User: This patch of thioredoxin, from an alphaproteobacterium, poses a problem of mixed charge. Basic side chains sit close to an acidic one, with small and greasy residues around them, so a group that attracts one neighbour may repel the next. I have an antibody Fv as the starting template.
Target, thioredoxin: MVTNSAGAAELIMVRQAGCPWCTLWDREIGSVYPKSDEGRFAPLRHLDIRAPLPAFVKEPVTVTPTFILVEGSREVGRITGYPGESFFWEMLSEILVLSSFTRGHPP
Starting binder, heavy chain (VH) and light chain (VL): VH: QVQLQQSGAELARPGASVKLSCKASGYTFTDYAMSWVKQRTGQGLEWIGENEIYIDFTYHNEKFRGKATLTADKSSSTAYVQLSSLTSEDSAVYFCARTYIGGALAYWGQGTLVTVSA VL: DVLMTQTPLSLPVSLGDQASISCRSSQSLQKYNPNNLLEWYLQKPGQSPKLLIYKVSNRFSGVPDRFSGSGSGTDFTLKISRVEAEDLGVYYCFQNTYFPLTFGGGTKLEIK

The predicted pose of the binder on its target:
């Protein structure tokens, strides 16, 4: 019997030491994100820019932070850089449309 | 002025565990990662891993996974490496080193000698 | 893992000589901007390593200008224009581009 996490989602935050925009995201979004519908659907996962990306992520990362929405072993979309609190949520909502996310419903 | 003060030399028996400390001062402890480096007597340097202190996460050299556990105590500005299941191969000097912007190891502790005697 | 190969293993010199140390990586360190995160460290006997050069060619604070670094991709060089007694010790290159981070095997700079 094969068990897999079909449809499981994560938000991968690619970051590096000494990144001011990463620190700003942590302060403005970081505590709220896990309590949001978005954060419960796609829990945050940190990844240092020097670490290998998942094999199914084909586009390189050259800017930190970069947020990669993944679901079922595929990249759904990404946010390059941190554009500030309001724009971050708007951009995240746009890429979530391409996922199985539904606001207000448990996955 | 950045300073990293490491704990004193350790003498341990095979199979035991030891926990080494690295007390940081002169900067905001959570703003920078802490790397650990091993050097066997008369040998080269090996990177053990890096503790991303702010997010409480560790990137390990897979060679040391299960052997070395990196932690930090933010309240005392102290980083730790715990070495488990010690063997003679673990006899070495262990350095802590604070990263610089870009990850360079600009500031080093004085090193802690670990001796595992059969 | 990225293998870092240093040559020579031992470099005997007379004081005042020029010295040149080579470091080669098993894969290109040119990943993106900033790229080629390659560093040089000096370890004097009984001391901790000290950062000399970061990002291939940038001297760390307090490092004399007789030290220079160059290279890109897979081939990197540290040069010391006029060796002084305080320069003796073991030199290590270090790639900081790909986890796991890896050191070269070292080059001992010593009196001929």
């Amino acid at each position: 019997m094969v068990t897999n996490s079909a449809g499981a989602a994560e938000l991968i935050m690619v970051r590096q030491a000494g990144c001011p925009w990463c620190t700003l995201w942590d302060r403005e979004i970081g505590s709220v994100y896990p309590k949001s519908d978005e954060g419960r659907f796609a829990p945050l996962r940190h990844l240092d820019i020097r670490a290998p990306l998942p094999a199914f992520v084909k586009e390189p990362v050259t800017v930190t932070p970069t947020f990669i929405l993944v679901e079922g072993s595929r990249e759904v979309g990404r946010i390059t850089g941190y554009p500030g609190e309001s724009f971050f949520w708007e951009m995240l909502s746009e890429i979530l449309v391409l996922s199985s996310f539904t606001r207000g419903h448990p996955p | 002025q950045v300073q990293l003060q490491q704990s004193g030399a350790e003498l341990a028996r095979p199979g035991a565990s030891v926990k080494l400390s690295c007390k940081a001062s002169g900067y905001t402890f959570t703003d920078y990662a802490m790397s650990w480096v091993k050097q066997r007597t008369g040998q080269g340097l090996e990177w053990i891993g890096e503790n991303e202190i702010y997010i409480d996460f560790t990137y390990h050299n897979e060679k040391f996974r299960g052997k070395a556990t990196l932690t930090a105590d933010k309240s005392s500005s102290t980083a730790y490496v715990q070495l488990s299941s010690l063997t003679s191969e673990d006899s070495a000097v262990y350095f802590c080193a604070r990263t610089y912007i870009g990850g360079a190891l600009a500031y080093w502790g004085q090193g802690t000698l670990v001796t595992v005697s059969a | 893992d990225v293998l870092m190969t240093q040559t020579p293993l031992s470099l005997p010199v007379s004081l005042g000589d020029q010295a040149s140390i080579s470091c080669r990586s098993s894969q290109s360190l040119q990943k993106y901007n900033p790229n080629n995160l390659l560093e040089w460290y000096l370890q004097k006997p009984g001391q901790s390593p000290k950062l000399l050069i970061y990002k291939v060619s940038n001297r760390f604070s307090g490092v004399p200008d007789r030290f220079s670094g160059s290279g890109s991709g897979t081939d990197f060089t540290l040069k010391i224009s006029r060796v002084e007694a305080e320069d003796l010790g073991v030199y290590y290159c270090f790639q900081n581009t790909y986890f796991p981070l890896t050191f070269g095997g070292g080059t001992k700079l010593e009196i001929k």
How does the template handle that mixture?

Model: Numbering runs straight along each chain as shown. The target offers R15 and R50 as positive charges, D48 as a negative one, and I49, A51 and V61 as greasy surface. In CDR-H2, heavy-chain E50 and E52 form salt bridges with the target's R50, yet both sit near D48, a like charge. Heavy-chain Y59 hydrogen-bonds through its side chain to the backbone of D48. From the light chain, Y32 lies against I49 and T62, and F99 covers D48, R50 and A51. Nothing here was measured at the bench: the structures and the effects on binding are all computational predictions.

User: Take light-chain N96D, in CDR-L3. Which direction does the affinity for the target move?

Model: Downward, by a large margin, in the predictions, so the template stays unchanged. N96 hydrogen-bonds to the target's R50. With D96 the model finds no dependable placement, so its contacts can't be read. An acid facing an arginine sounds attractive, but E50 and E52 already supply negative charge there, and one more near D48 may be a burden.

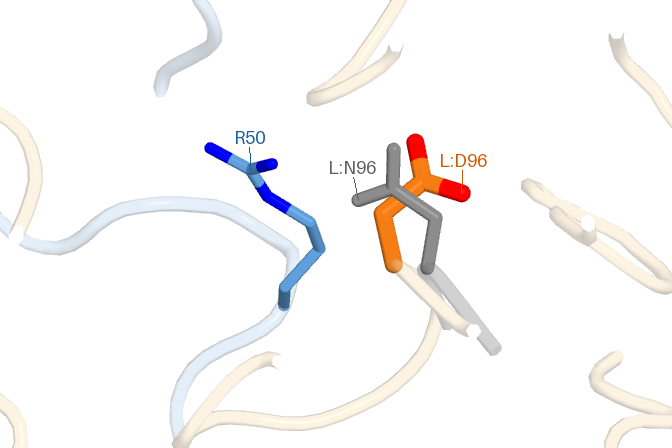
Light-chain N96D beside the target's R50, with the old side chain gray, the new one orange and the target residue blue. These views use one predicted model apiece and draw its polar contacts as dashes; the discussion ignores those that don't recur across predictions.

User: Next is light-chain L101D, also in CDR-L3. Is it expected to increase the affinity of the binder for the target?

Model: No; a decrease is expected, and L101 is kept. L101 only grazes the target's R50. The mutant has no reliable modelled placement, so the contacts don't explain the loss. One plausible inference is that a greasy position tolerates a charged group poorly, even with an arginine nearby.

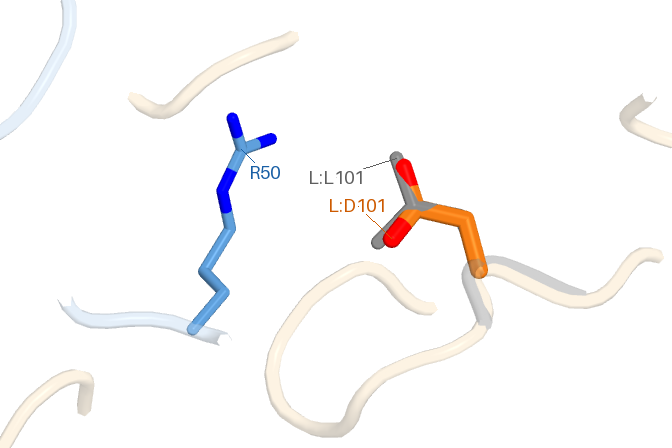
Light-chain L101D laid onto the earlier design's pose, with the target's R50.

User: What about light-chain Y32F in CDR-L1? Could it cost the binder some of its grip on the target?

Model: No, the grip is predicted to tighten, and F32 enters the template. Y32 lies against the target's I49 and T62; F32 keeps only T62. Next door, light-chain N33 gains a hydrogen bond to Q16 and contact with I49. Losing the hydroxyl leaves a purely greasy ring, which probably suits this largely nonpolar surface.

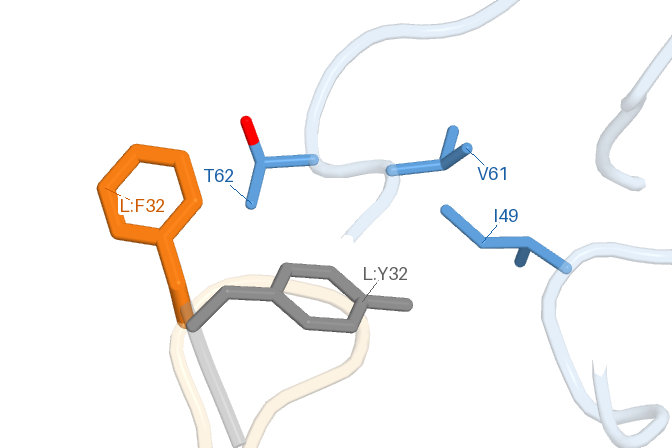
Light-chain Y32F with the target's I49, V61 and T62.

User: Back to CDR-L3, with light-chain L101F on the new template. Should it be avoided?

Model: Yes, predicted binding drops, and drops far. The template keeps L101, whose contact with the target's R50 is slight. F101 can't be placed with confidence, so there is no new interface to inspect. Phenylalanine is greasy too, so polarity can't be the fault here; its extra bulk is the likelier one.

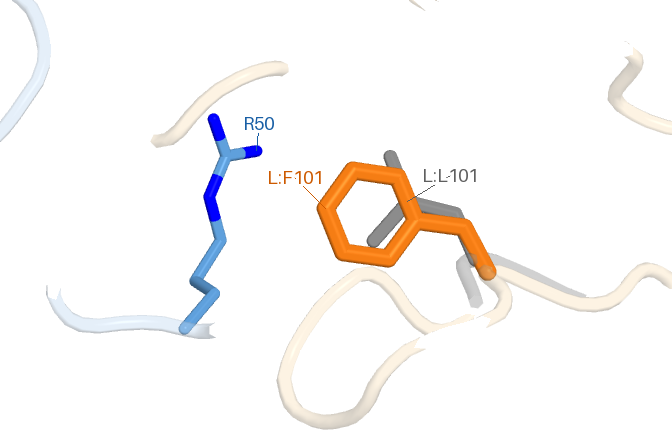
Light-chain L101F laid onto the earlier design's pose, with the target's R50.

User: Light-chain T97G removes a side chain from CDR-L3. Which direction does the affinity for the target move?

Model: Downward, according to the model, so T97 remains. Both T97 and G97 have only a marginal contact with the target's R50. The change shows elsewhere, as the whole pose shifts: light-chain K31 gains a hydrogen bond to the backbone of I49, while N33 loses its bond to Q16 and its contact with I49. Glycine's flexibility may unsettle the loop.

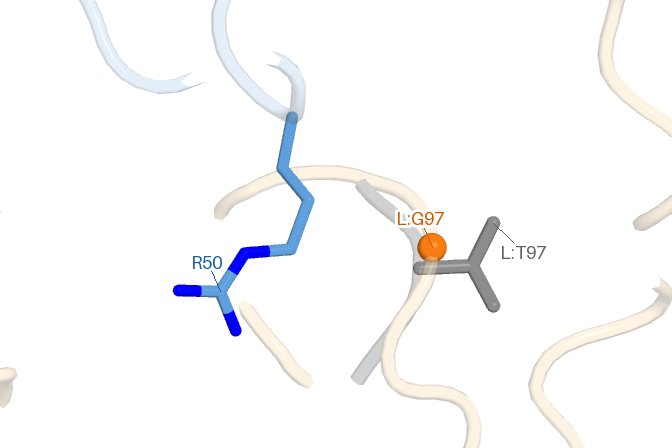
Light-chain T97G with the target's R50.

User: Light-chain F99Y adds a hydroxyl to a CDR-L3 ring. Is it expected to increase the affinity of the binder for the target?

Model: No; a large decrease is expected, and F99 stays in the template. F99 rests against the target's D48, R50 and A51, and its backbone pairs with that of R50. Y99 gets no trustworthy placement, so the fate of those contacts is unknown. The added hydroxyl may simply not fit where the plain ring does.

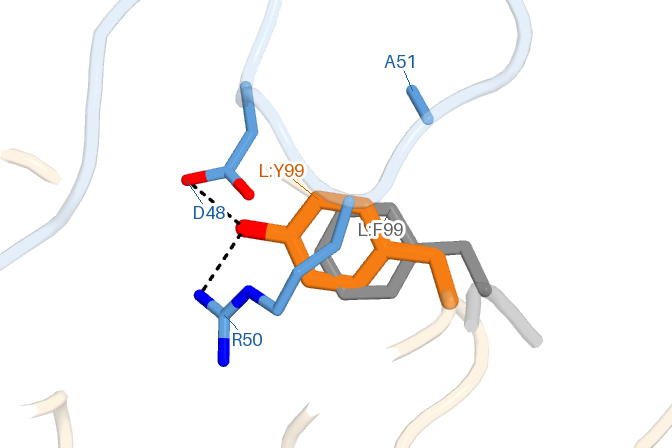
Light-chain F99Y with the target's D48, R50 and A51.

User: And light-chain F99W, at the same position? Could it cost the binder some of its grip on the target?

Model: Yes, the grip is predicted to loosen greatly, so F99 is retained again. The same contacts with the target's D48, R50 and A51 are at stake, and again the model can't settle the mutant. Tryptophan is aromatic but larger, as tyrosine is by a smaller amount, so a shortage of room would account for both substitutions.

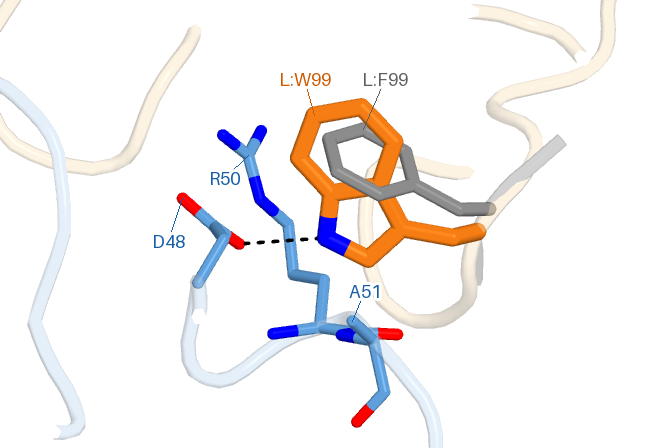
Light-chain F99W with the target's D48, R50 and A51.

User: Moving to CDR-H2, heavy-chain F57E trades a greasy ring for an acid. Should it be avoided?

Model: No, it's predicted to boost binding, and E57 joins the template. F57 has no steady contact with the target, whereas E57 lies against H46. Nearby, heavy-chain E52 gains contact with D48 and a salt bridge with R50, and Y54 reaches A17. Light-chain N33 loses its contacts with Q16 and I49. A charged group probably suits this polar neighbourhood better than a ring with little to cover.

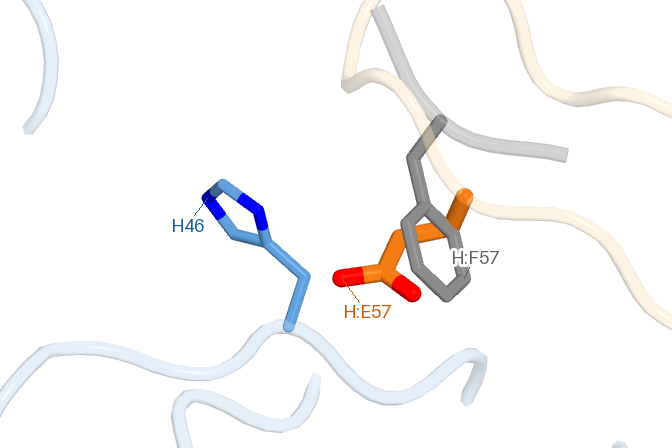
Heavy-chain F57E with the target's H46.

User: Heavy-chain E52D keeps the charge in CDR-H2 but shortens the side chain. Which direction does the affinity for the target move?

Model: Downward, the model predicts, so E52 stays. E52 holds a salt bridge with the target's R50 and touches D48 despite the like charge. D52 loses both and rests against A17 instead, while heavy-chain Y54 swaps A17 for D26. The shorter acid probably can't reach R50.

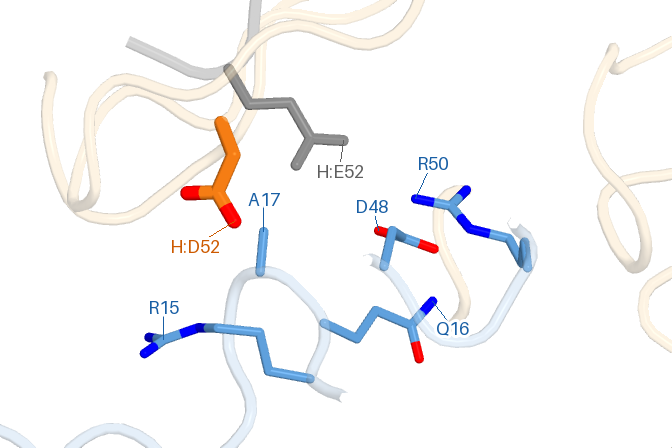
Heavy-chain E52D with the target's R15, Q16, A17, D48 and R50.

User: Light-chain N33Y puts a large ring in CDR-L1, beside F32. Is it expected to increase the affinity of the binder for the target?

Model: Yes, an increase is expected, and Y33 is carried forward. N33 makes only faint contact with the target's Q16 and T62. In the mutant, the backbone of Y33 hydrogen-bonds to Q16 and pairs with the backbone of T62. Since these bonds come from the backbone, the contacts don't show what the ring itself contributes.

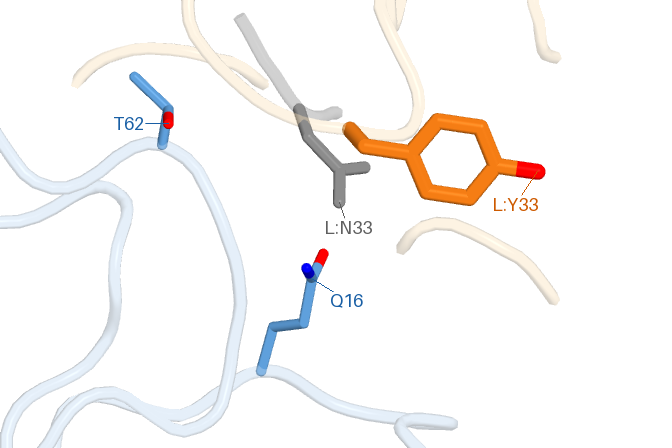
Light-chain N33Y with the target's Q16 and T62.

User: Heavy-chain I55V is a small trim in CDR-H2. Could it cost the binder some of its grip on the target?

Model: Yes, the grip is expected to loosen, and the template keeps I55. Both side chains lie against the target's R15 and H46, so the local contacts look alike. Farther off, light-chain Y33 loses its backbone pairing with T62. Valine is slightly smaller, and may cover R15 and H46 less fully.

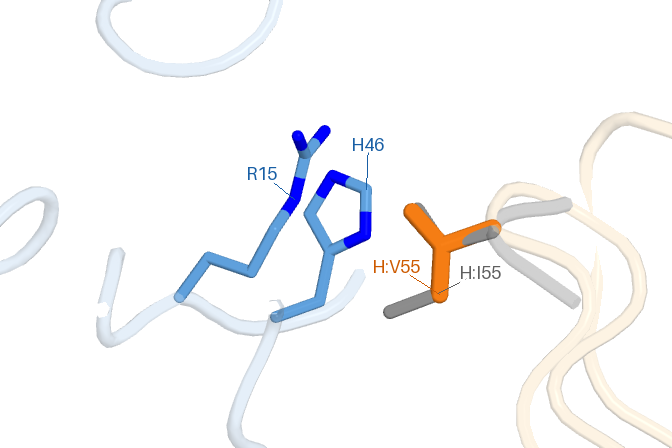
Heavy-chain I55V with the target's R15 and H46.

User: Now light-chain F32N, a polar replacement in CDR-L1. Should it be avoided?

Model: Yes, predicted binding drops by a large amount, so F32 stays. F32 rests against the target's I49, R50 and T62; N32 just brushes P60 and V61. Light-chain Y33 gains contacts with Q16 and I49 but gives up its backbone pairing with T62. Those gains don't rescue the mutant, probably because a small polar group can't replace the greasy ring.

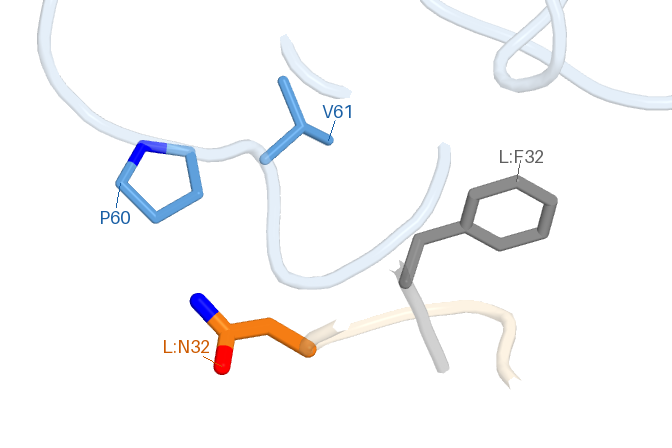
Light-chain F32N, the old binder laid onto the new pose, with the target's P60 and V61.

User: Heavy-chain E52D again, this time on a template that carries Y33. Which direction does the affinity for the target move?

Model: Downward once more, by prediction, and E52 is kept. D52 again loses the salt bridge with the target's R50 and the contact with D48, settling against A17. Heavy-chain Y54 loses its contact with A17 and its side-chain hydrogen bond to that residue's backbone, and Y59 leaves A51. The same inference holds: the charge is right, but the reach is too short.

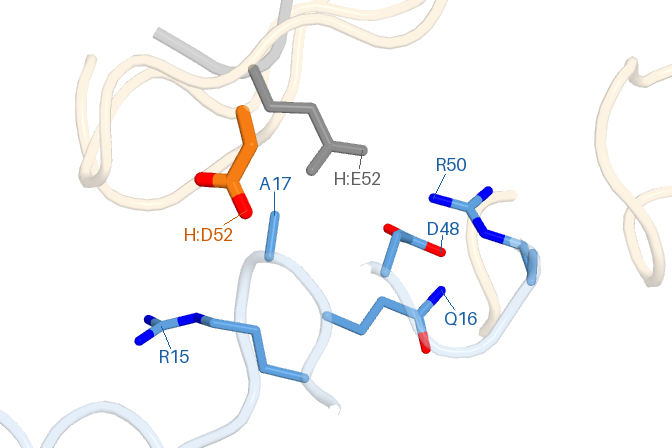
Heavy-chain E52D with the target's R15, Q16, A17, D48 and R50.

User: Light-chain F32I stays greasy but gives up the ring. Is it expected to increase the affinity of the binder for the target?

Model: No; a large decrease is expected, leaving F32 in place. I32 touches the target's P60 and T62 but loses I49 and R50. Light-chain K31 also loses its hydrogen bond to the backbone of I49, and Y33 its backbone pairing with T62, though Y33 gains contacts with Q16 and I49. Greasiness alone seems insufficient; the aromatic ring appears to matter.

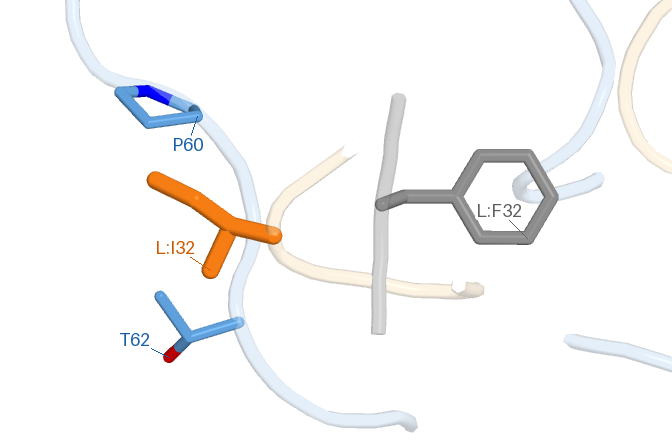
Light-chain F32I, the old binder laid onto the new pose, with the target's P60 and T62.

User: Heavy-chain Y59A strips a CDR-H2 side chain back to a stub. Could it cost the binder some of its grip on the target?

Model: Yes, the grip is predicted to loosen, so Y59 remains. Its side chain hydrogen-bonds to the backbone of the target's D48 and covers D48 and A51; A59 has no lasting contact. The pose shifts, and heavy-chain E52 trades its salt bridge with R50 for one with R15. Alanine is probably too small to hold this part of the interface.

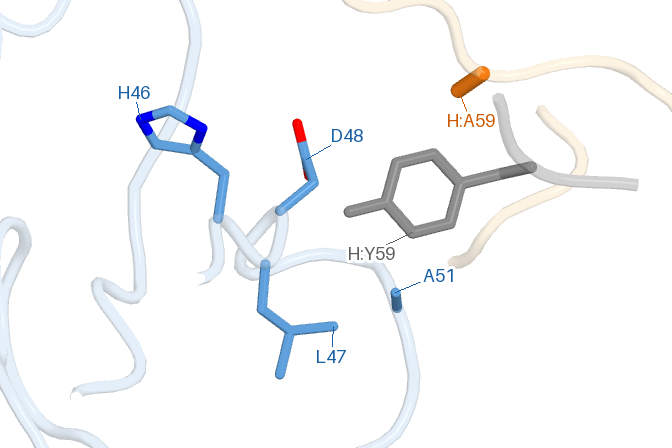
Heavy-chain Y59A with the target's H46, L47, D48 and A51.

User: Finally, light-chain T97L enlarges a CDR-L3 side chain. Should it be avoided?

Model: Yes, predicted binding drops far, and T97 stays. L97, like T97, merely skims the target's R50. The damage appears in CDR-L1: F32 loses I49 and R50, and K31 loses its bond to the backbone of I49, even as Y33 gains contacts with Q16, I49 and T62. A bulkier, greasier side chain may disturb the loops' arrangement.

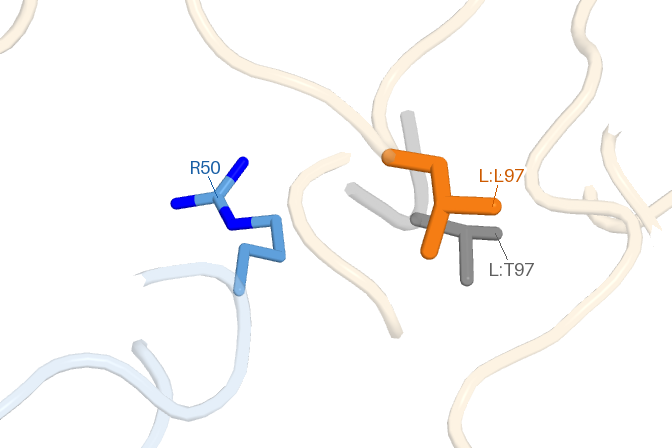
Light-chain T97L with the target's R50.

User: Which design comes out best overall?

Model: The template carrying light-chain Y32F and N33Y with heavy-chain F57E. It is predicted to bind far better than the starting design, though its modelled interface earns only moderate confidence.
Best design, heavy and light chains: VH: QVQLQQSGAELARPGASVKLSCKASGYTFTDYAMSWVKQRTGQGLEWIGENEIYIDETYHNEKFRGKATLTADKSSSTAYVQLSSLTSEDSAVYFCARTYIGGALAYWGQGTLVTVSA VL: DVLMTQTPLSLPVSLGDQASISCRSSQSLQKFYPNNLLEWYLQKPGQSPKLLIYKVSNRFSGVPDRFSGSGSGTDFTLKISRVEAEDLGVYYCFQNTYFPLTFGGGTKLEIK

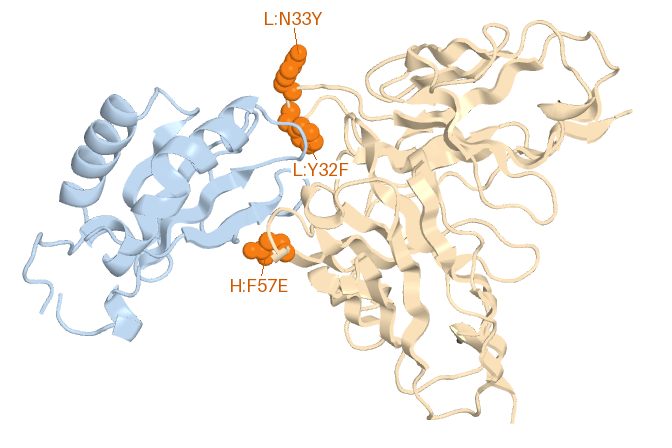
The whole final complex, target pale blue and binder pale orange, with the side chains that differ from the start as orange spheres.

User: So what does this target want from a binder?

Model: The predictions favor acids with enough reach in CDR-H2. Heavy-chain E52 outdoes aspartate on two templates, apparently by reaching the target's R50; E50 makes the same salt bridge but is untested. E57 beside H46 is favored over phenylalanine. I55 is preferred to the smaller valine against R15 and H46, and Y59 needs more than a stub to hold D48 and A51.

In CDR-L1, position 32 favors a plain aromatic ring: phenylalanine surpasses tyrosine, asparagine and isoleucine. Tyrosine is favored over asparagine at 33, for reasons the contacts leave open. K31, untested, bonds to the backbone of I49.

CDR-L3 looks least forgiving. Keep N96 for R50 and F99 for D48, R50 and A51, and avoid larger rings at 99. Avoid acids at 96 and 101, phenylalanine at 101, and either glycine or leucine at 97. The reasons at 96, 99 and 101 are the least certain, because those mutants have no dependable modelled placement. Above all, an acid helps here only where it can reach a basic partner without upsetting its neighbours, and whether any of these designs truly binds remains unknown.